# Reading a nanobody interface with a DUF2249 protein

The starting design is a 116-residue nanobody (VHH) that sits against the strands and neighbouring loops of its target, a DUF2249 domain-containing protein from an unclassified Mesorhizobium. All structures and binding outcomes here are computed estimates, and none has been measured.

Target sequence: MGGKSPANFNEEQQDEPYDVRRLHAARKQSAIMSMFDGLEPGQTFSVILDFDPGRLMRQCEASFAGDLVWVCLEIGPPEWLIEIGKRETAR

Starting design: QLQLVESGGGLVQAGGSLRLSCTASGSINNMGWFRQGPGKEREFVAYIYGGSGYAYYADSVKGRFTISRDNAKNTLYLQMNSLKSEDTAVYYCAAREVGNPEGLVWGKGTRVTVSS

Predicted starting complex, target first:
């Protein structure tokens, strides 16, 4: 990372997972995509999901030209814990 | 290269307790424990976020296992209580290395055997 860190999505990088299980089913993917779209390269966030993340991963890949960060920590069902982000440009 | 070294595994009777340790050789953001039982795929156990200390657990261990870390010693712990035979596994420490966006760095594992 350069001298001053890139602007954080929420002023600071998320340091605990975003739990979308409490959201209405129709809003879960769009809420995550909104967070993802707001990321700068080099930023990440974690999410807790109660649905298969395959479509979400493909959407993230399609919406960002660079390399995706995708670390699946817990593989469901019933829950997935995933760290999602945008890789800083390689040197 | 970041290295993770687990210790504390052993043989214990059902209902007993063990504490696992994992010492890291370099800067760590988030860390966790995974395990692989006989004939099974590696599965998630617990994860702790470096800044907040927020801890997340697999349903199968909630209430019985506690993850913690000592940042001064660069060491991760897993306190395992009320052990069951299904907890028998090789336990792996894993960590997100600062500056490594692609995945986890893994330790070599420590064996836990729970006899009934």

Residues are numbered sequentially along each chain, not by an antibody scheme. The binder's Phe34, Phe44, Tyr47 and Leu104 gather around target Leu73, and its Tyr56 rests on target Ile48 and Leu81. The binder loop from Tyr49 to Tyr54 follows target Asp15, Glu16 and Pro17. Salt bridges join binder Arg96 to target Glu83 and binder Glu102 to target Arg87.

Each trial makes one edit to the best binder so far, called the reference.

## The loop facing target Asp15 to Pro17

Problem: Is editing Ser52 to Asp a gain, a loss or neutral for binding?

Solution: A large predicted loss. Serine lies against target Asp15 and forms several hydrogen bonds with it, whereas the variant cannot be placed reliably on the target. Repulsion between two carboxylates may contribute, as may the extra bulk.

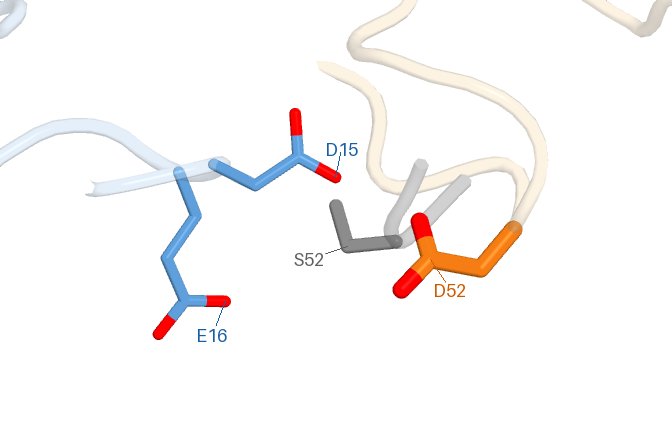
Ser52 to Asp is laid onto the reference pose near target Asp15 and Glu16, with the old side chain gray, the new one orange and target residues blue. Here and below, any dashes link polar atoms that lie close in one sampled model; the text goes by what most predictions agree on, which may be fewer bonds.

Problem: What effect does Ser52 to Asn have on predicted binding?

Solution: Negative. Asparagine is uncharged and can form hydrogen bonds, yet the close fit to target Asp15 gives way to an uncertain binding position. This suggests that serine's small size matters as well as its polarity.

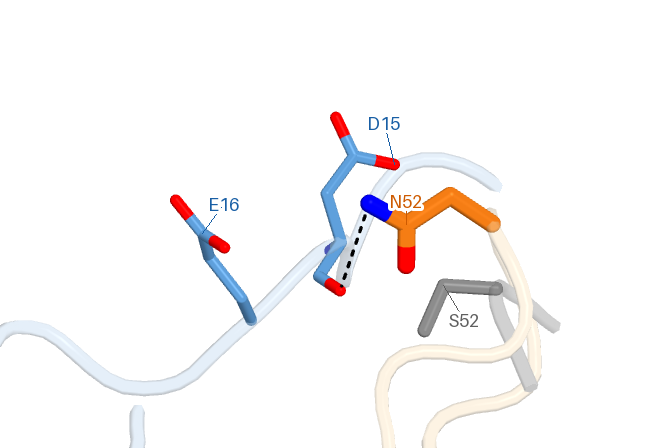
Ser52 to Asn is shown beside target Asp15 and Glu16.

Problem: Does Tyr54 to Ile make a tighter or a looser binder than the reference?

Solution: Much looser, as modelled. Tyrosine leans on target Glu16 and Pro17, and with isoleucine no dependable complex emerges. Aromatic rings stack well against proline, and a branched aliphatic side chain probably cannot supply the same flat face.

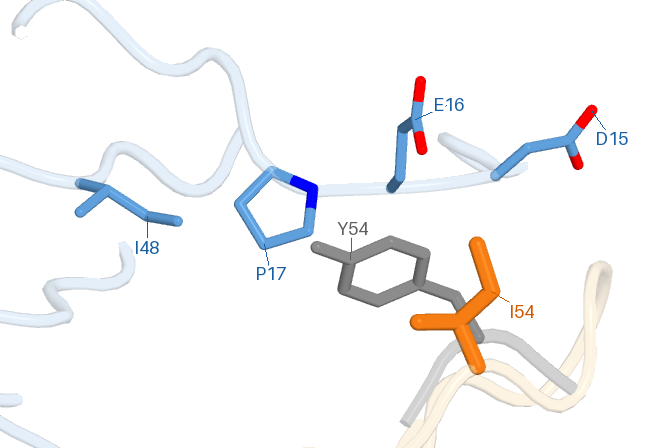
Tyr54 to Ile appears with target Asp15, Glu16, Pro17 and Ile48.

Problem: Should Ser52 to Arg be considered an upgrade or a downgrade?

Solution: A large predicted downgrade. The well-defined hydrogen bonding to target Asp15 is replaced by a placement too uncertain to interpret. A charge opposite to the target's is apparently no compensation for crowding this turn.

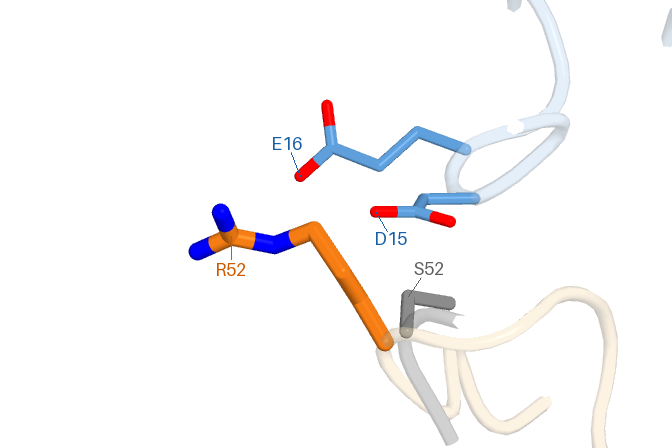
Ser52 to Arg is drawn next to target Asp15 and Glu16.

## Around target Arg87 and Glu12

Problem: In which direction, if any, does Glu102 to Ser move binding?

Solution: Predicted binding stays about level, and the reference is kept. The salt bridge to target Arg87 disappears and serine finds no lasting partner, while binder Asn30 and Tyr47 gain hydrogen bonds to target Glu83. Either these compensate or the bridge contributes little.

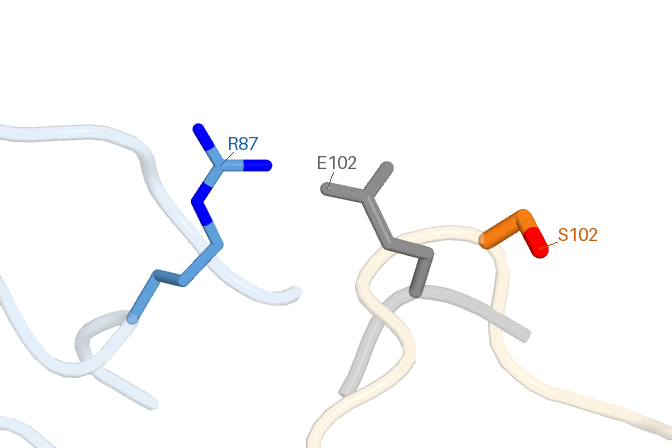
Glu102 to Ser is shown with target Arg87.

Problem: Does Gly50 to Arg count as a gain, a loss or neutral?

Solution: A predicted gain, and Arg50 is carried forward. Glycine only grazes target Asp15, but arginine reaches target Glu12 and forms a salt bridge. A long, positive side chain suits this acidic loop, and the new pairing seems to outweigh the backbone hydrogen bonds to target Asp15 that binder Gly51 and Ser52 give up.

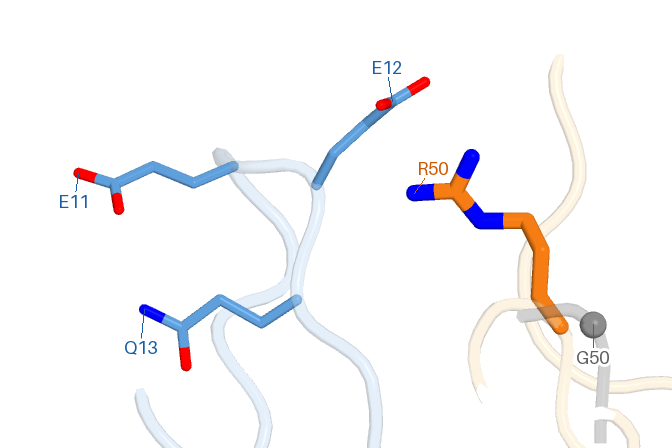
Gly50 to Arg appears alongside target Glu11, Glu12 and Gln13.

## The strand surface around target Leu81

Problem: What is the effect of Tyr56 to Gly on binding?

Solution: Strongly negative in the prediction. Tyrosine covers target Ile48 and Leu81 and hydrogen bonds to target Glu74 and Glu79. Glycine has no side chain for either job, which probably explains why the variant finds no convincing position on the target.

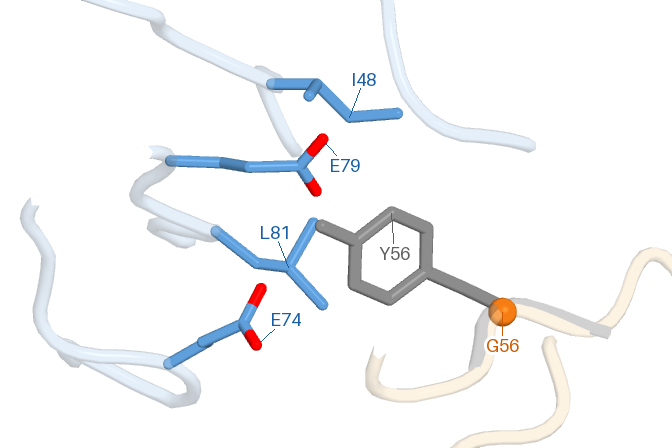
Tyr56 to Gly is overlaid on the reference pose among target Ile48, Glu74, Glu79 and Leu81.

Problem: Relative to the reference, is the Tyr47 to Arg variant tighter or looser?

Solution: It is predicted to be far looser. The tyrosine ring lies across target Leu73 and Leu81, while the arginine variant yields no trustworthy arrangement. Burying a charge against two leucines is likely to be costly, even on an acidic target, and the ring's broad surface is lost too.

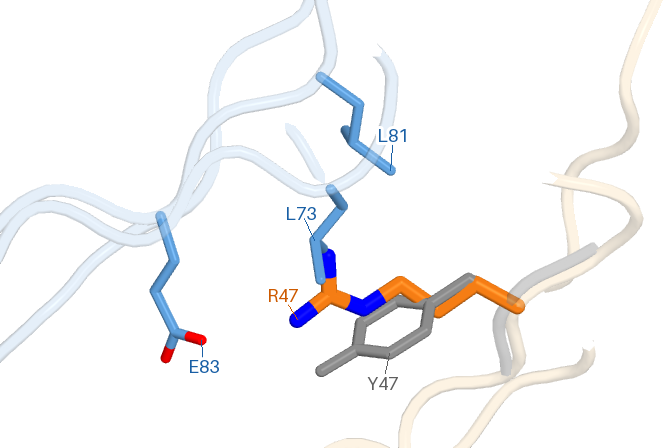
Tyr47 to Arg is laid onto the reference pose by target Leu73, Leu81 and Glu83.

## The target's N-terminal stretch

Problem: With Arg50 now in the binder, is Ser52 to Arg an upgrade or a downgrade?

Solution: A computed downgrade. Arginine trades serine's hydrogen bond to the backbone of target Asp15 for packing and a salt bridge with that residue. Binder Tyr47 also gains a hydrogen bond to target Glu83, and binder Pro101 meets target Gly42. These additions do not explain the decline, though it fits a preference for a small residue here.

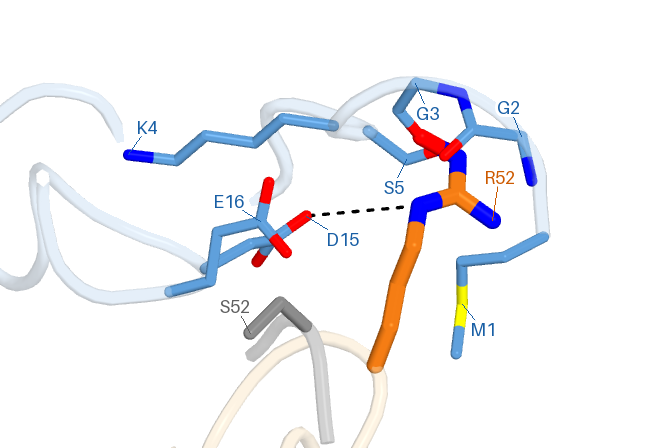
Ser52 to Arg is shown with target Asp15, Glu16 and Met1 through Ser5.

Problem: Which way, if at all, does binding shift with Asn29 to Ile?

Solution: Downward, by prediction. Asparagine rests against target Phe9, whereas isoleucine only brushes target Phe9, Glu11, Glu12 and Gln14. Its branched, nonpolar shape may be a poor match for this mostly polar stretch.

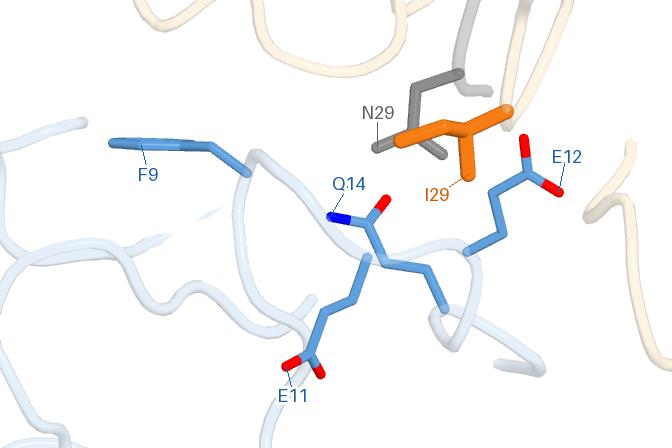
Asn29 to Ile is drawn near target Phe9, Glu11, Glu12 and Gln14.

## The glutamates bordering the hydrophobic patch

Problem: How should Tyr56 to His be labelled: gain, loss or neutral?

Solution: A modelled gain, so His56 joins the reference. Histidine keeps the packing against target Ile48 and Leu81 and the hydrogen bonds to target Glu74 and Glu79. The unchanged partners leave the improvement unexplained, although a compact ring with nitrogen donors may suit the two carboxylates better.

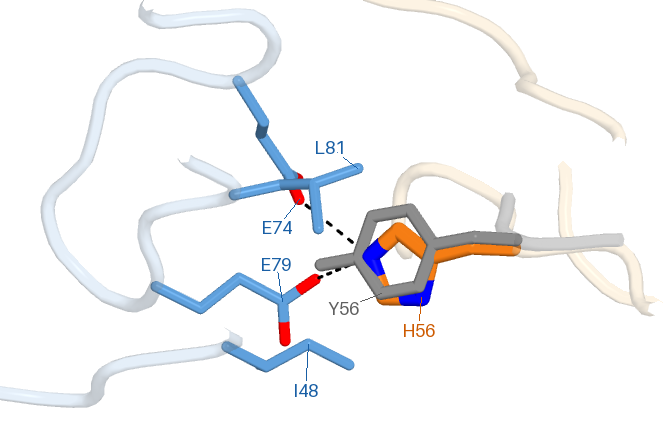
Tyr56 to His appears among target Ile48, Glu74, Glu79 and Leu81.

Problem: What is the expected effect of Asn100 to His on binding?

Solution: Neutral, and the edit is not kept. Neither side chain holds a consistent contact with the target, which plausibly makes this position tolerant. Binder Leu104 picks up packing against target Val71 without evident benefit.

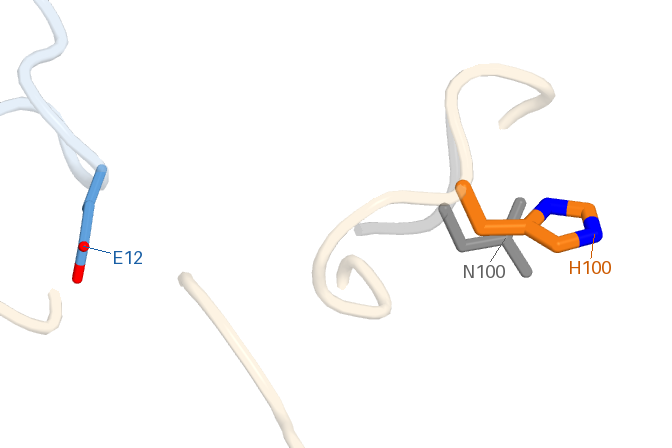
Asn100 to His is shown with target Glu12.

Problem: Does Arg96 to Tyr tighten or loosen binding?

Solution: It greatly loosens predicted binding. Arginine lies against target Glu83 and forms a salt bridge with it, but the tyrosine variant has no reliably modelled binding position. A neutral, rigid ring presumably cannot replace that flexible reach and positive charge.

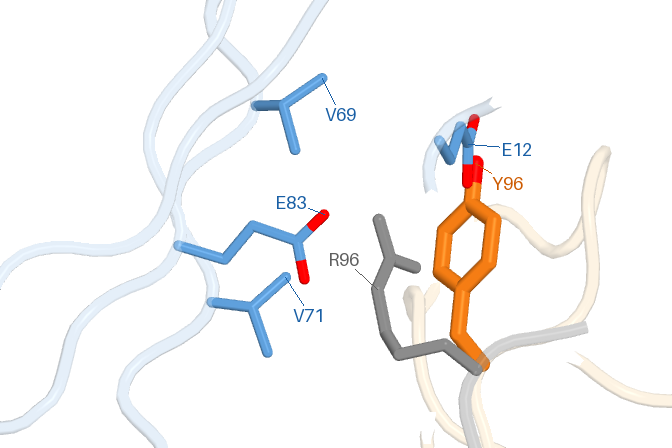
Arg96 to Tyr is overlaid on the reference pose with target Glu12, Val69, Val71 and Glu83.

## From target Ser46 to Leu73

Problem: Would Tyr49 to Phe be an upgrade or a downgrade from the reference?

Solution: A predicted upgrade, and Phe49 is carried forward. The ring still meets target Asp15, Glu16, Pro17 and Ser46, though the hydrogen bond to Ser46 goes. Binder Asn29 gains a hydrogen bond to the backbone of target Glu11, and binder Arg50 packs against target Glu12 and recovers its salt bridge there. Binder Ser52 stops packing against target Asp15. Removing the hydroxyl may let the neighbouring loops settle more favorably.

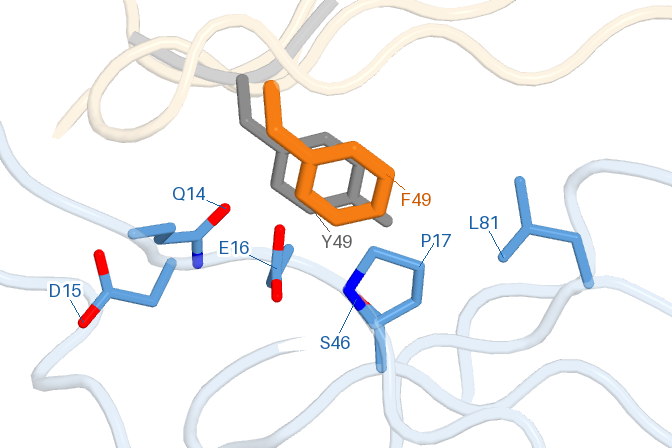
Tyr49 to Phe is drawn with target Gln14 through Pro17, Ser46 and Leu81.

Problem: What is the direction of any change in binding for Tyr47 to Leu?

Solution: Steeply downward, as computed. Leucine hardly reaches target Leu73 and Leu81, which tyrosine covers. Binder Ser52 returns to target Asp15, while binder Asn29 and Arg50 lose their links to target Glu11 and Glu12. Taken with the arginine variant, this suggests that position 47 needs a broad ring and that hydrophobicity alone is insufficient.

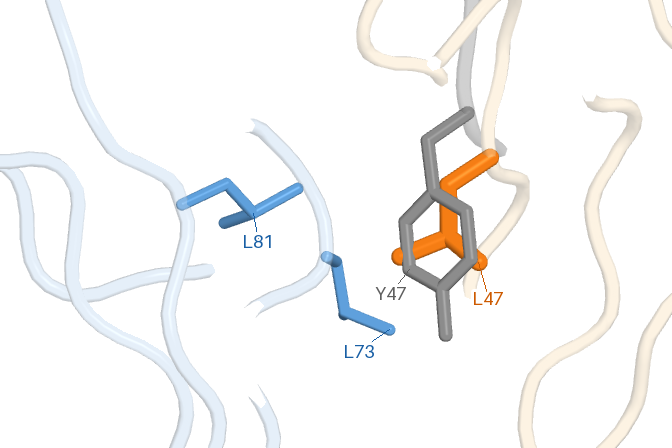
Tyr47 to Leu appears opposite target Leu73 and Leu81.

## The loops at target Arg87 and Asp15

Problem: Is Glu102 to Lys a gain, a loss or neutral?

Solution: A predicted loss. The salt bridge to target Arg87 dwindles to a glancing contact. Binder Asn29 and Arg50 lose their links to target Glu11 and Glu12, while binder Gly51 and Ser52 regain backbone hydrogen bonds to target Asp15. Since serine is tolerated here in an earlier reference, repulsion between positive charges is a likelier cause than the missing bridge.

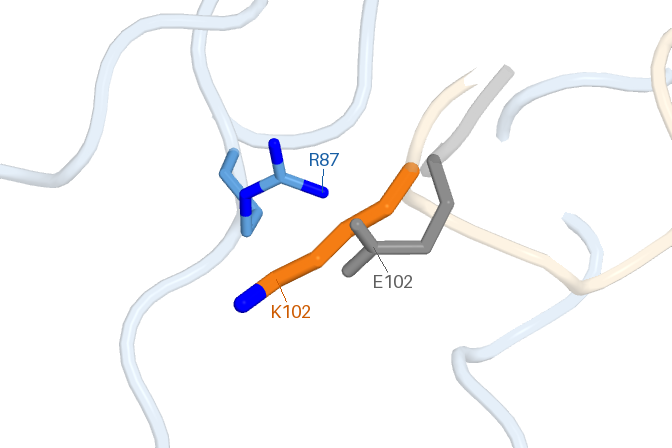
Glu102 to Lys is shown beside target Arg87.

Problem: What effect does Gly51 to Arg have on predicted binding?

Solution: Neutral, so glycine stays. Glycine skims target Gln14, while arginine settles against target Asp15, and binder Asn29 and Arg50 again lose their links to target Glu11 and Glu12. The changes may cancel, or those easily shifted links may carry little weight.

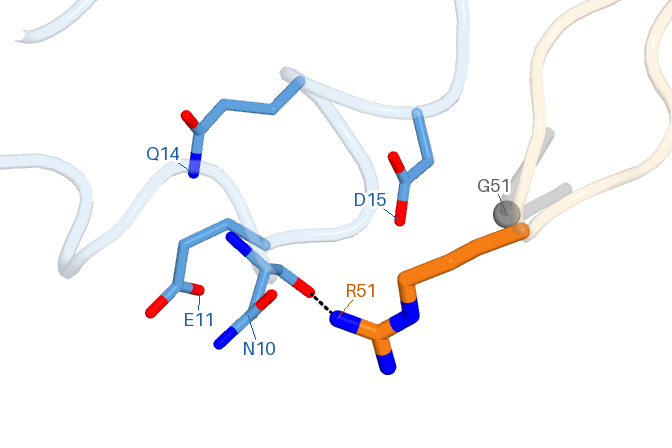
Gly51 to Arg is drawn near target Asn10, Glu11, Gln14 and Asp15.

## The whole interface

The best design combines Gly50 to Arg, Tyr56 to His and Tyr49 to Phe. It has a confidently modelled interface and is predicted to bind far better than the starting design.

Final design: QLQLVESGGGLVQAGGSLRLSCTASGSINNMGWFRQGPGKEREFVAYIFRGSGYAHYADSVKGRFTISRDNAKNTLYLQMNSLKSEDTAVYYCAAREVGNPEGLVWGKGTRVTVSS

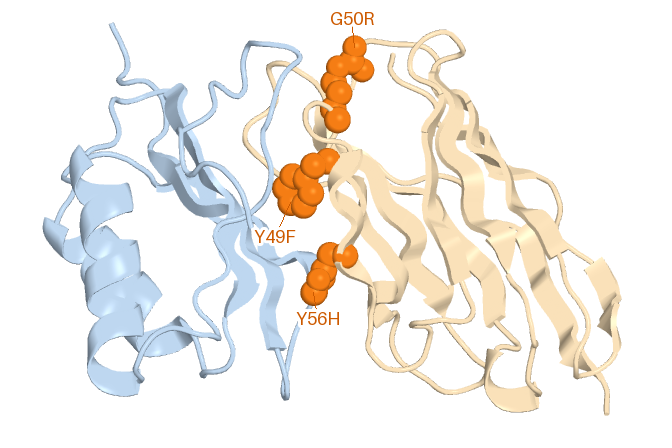
The final complex shows the target in pale blue and the binder in pale orange, with binder Phe49, Arg50 and His56 side chains as orange spheres.

The predictions favor rings over the target's nonpolar surfaces: binder Tyr47 on target Leu73 and Leu81, and binder Phe49 and Tyr54 around target Pro17. Binder Phe34, Phe44 and Leu104 also cover target Leu73, though no trial tests them. Binder position 56 does best with a ring that both packs and hydrogen bonds, with histidine ahead of tyrosine.

Positive charge is favored at particular sites, with binder Arg96 facing target Glu83 and binder Arg50 facing target Glu12. Along the binder's loops, the predictions also prefer a small serine at 52 and asparagine over isoleucine at 29. They argue against enlarging Ser52, removing the rings at 47, 54 or 56, placing lysine opposite target Arg87, or adding arginine simply because an acidic residue is near.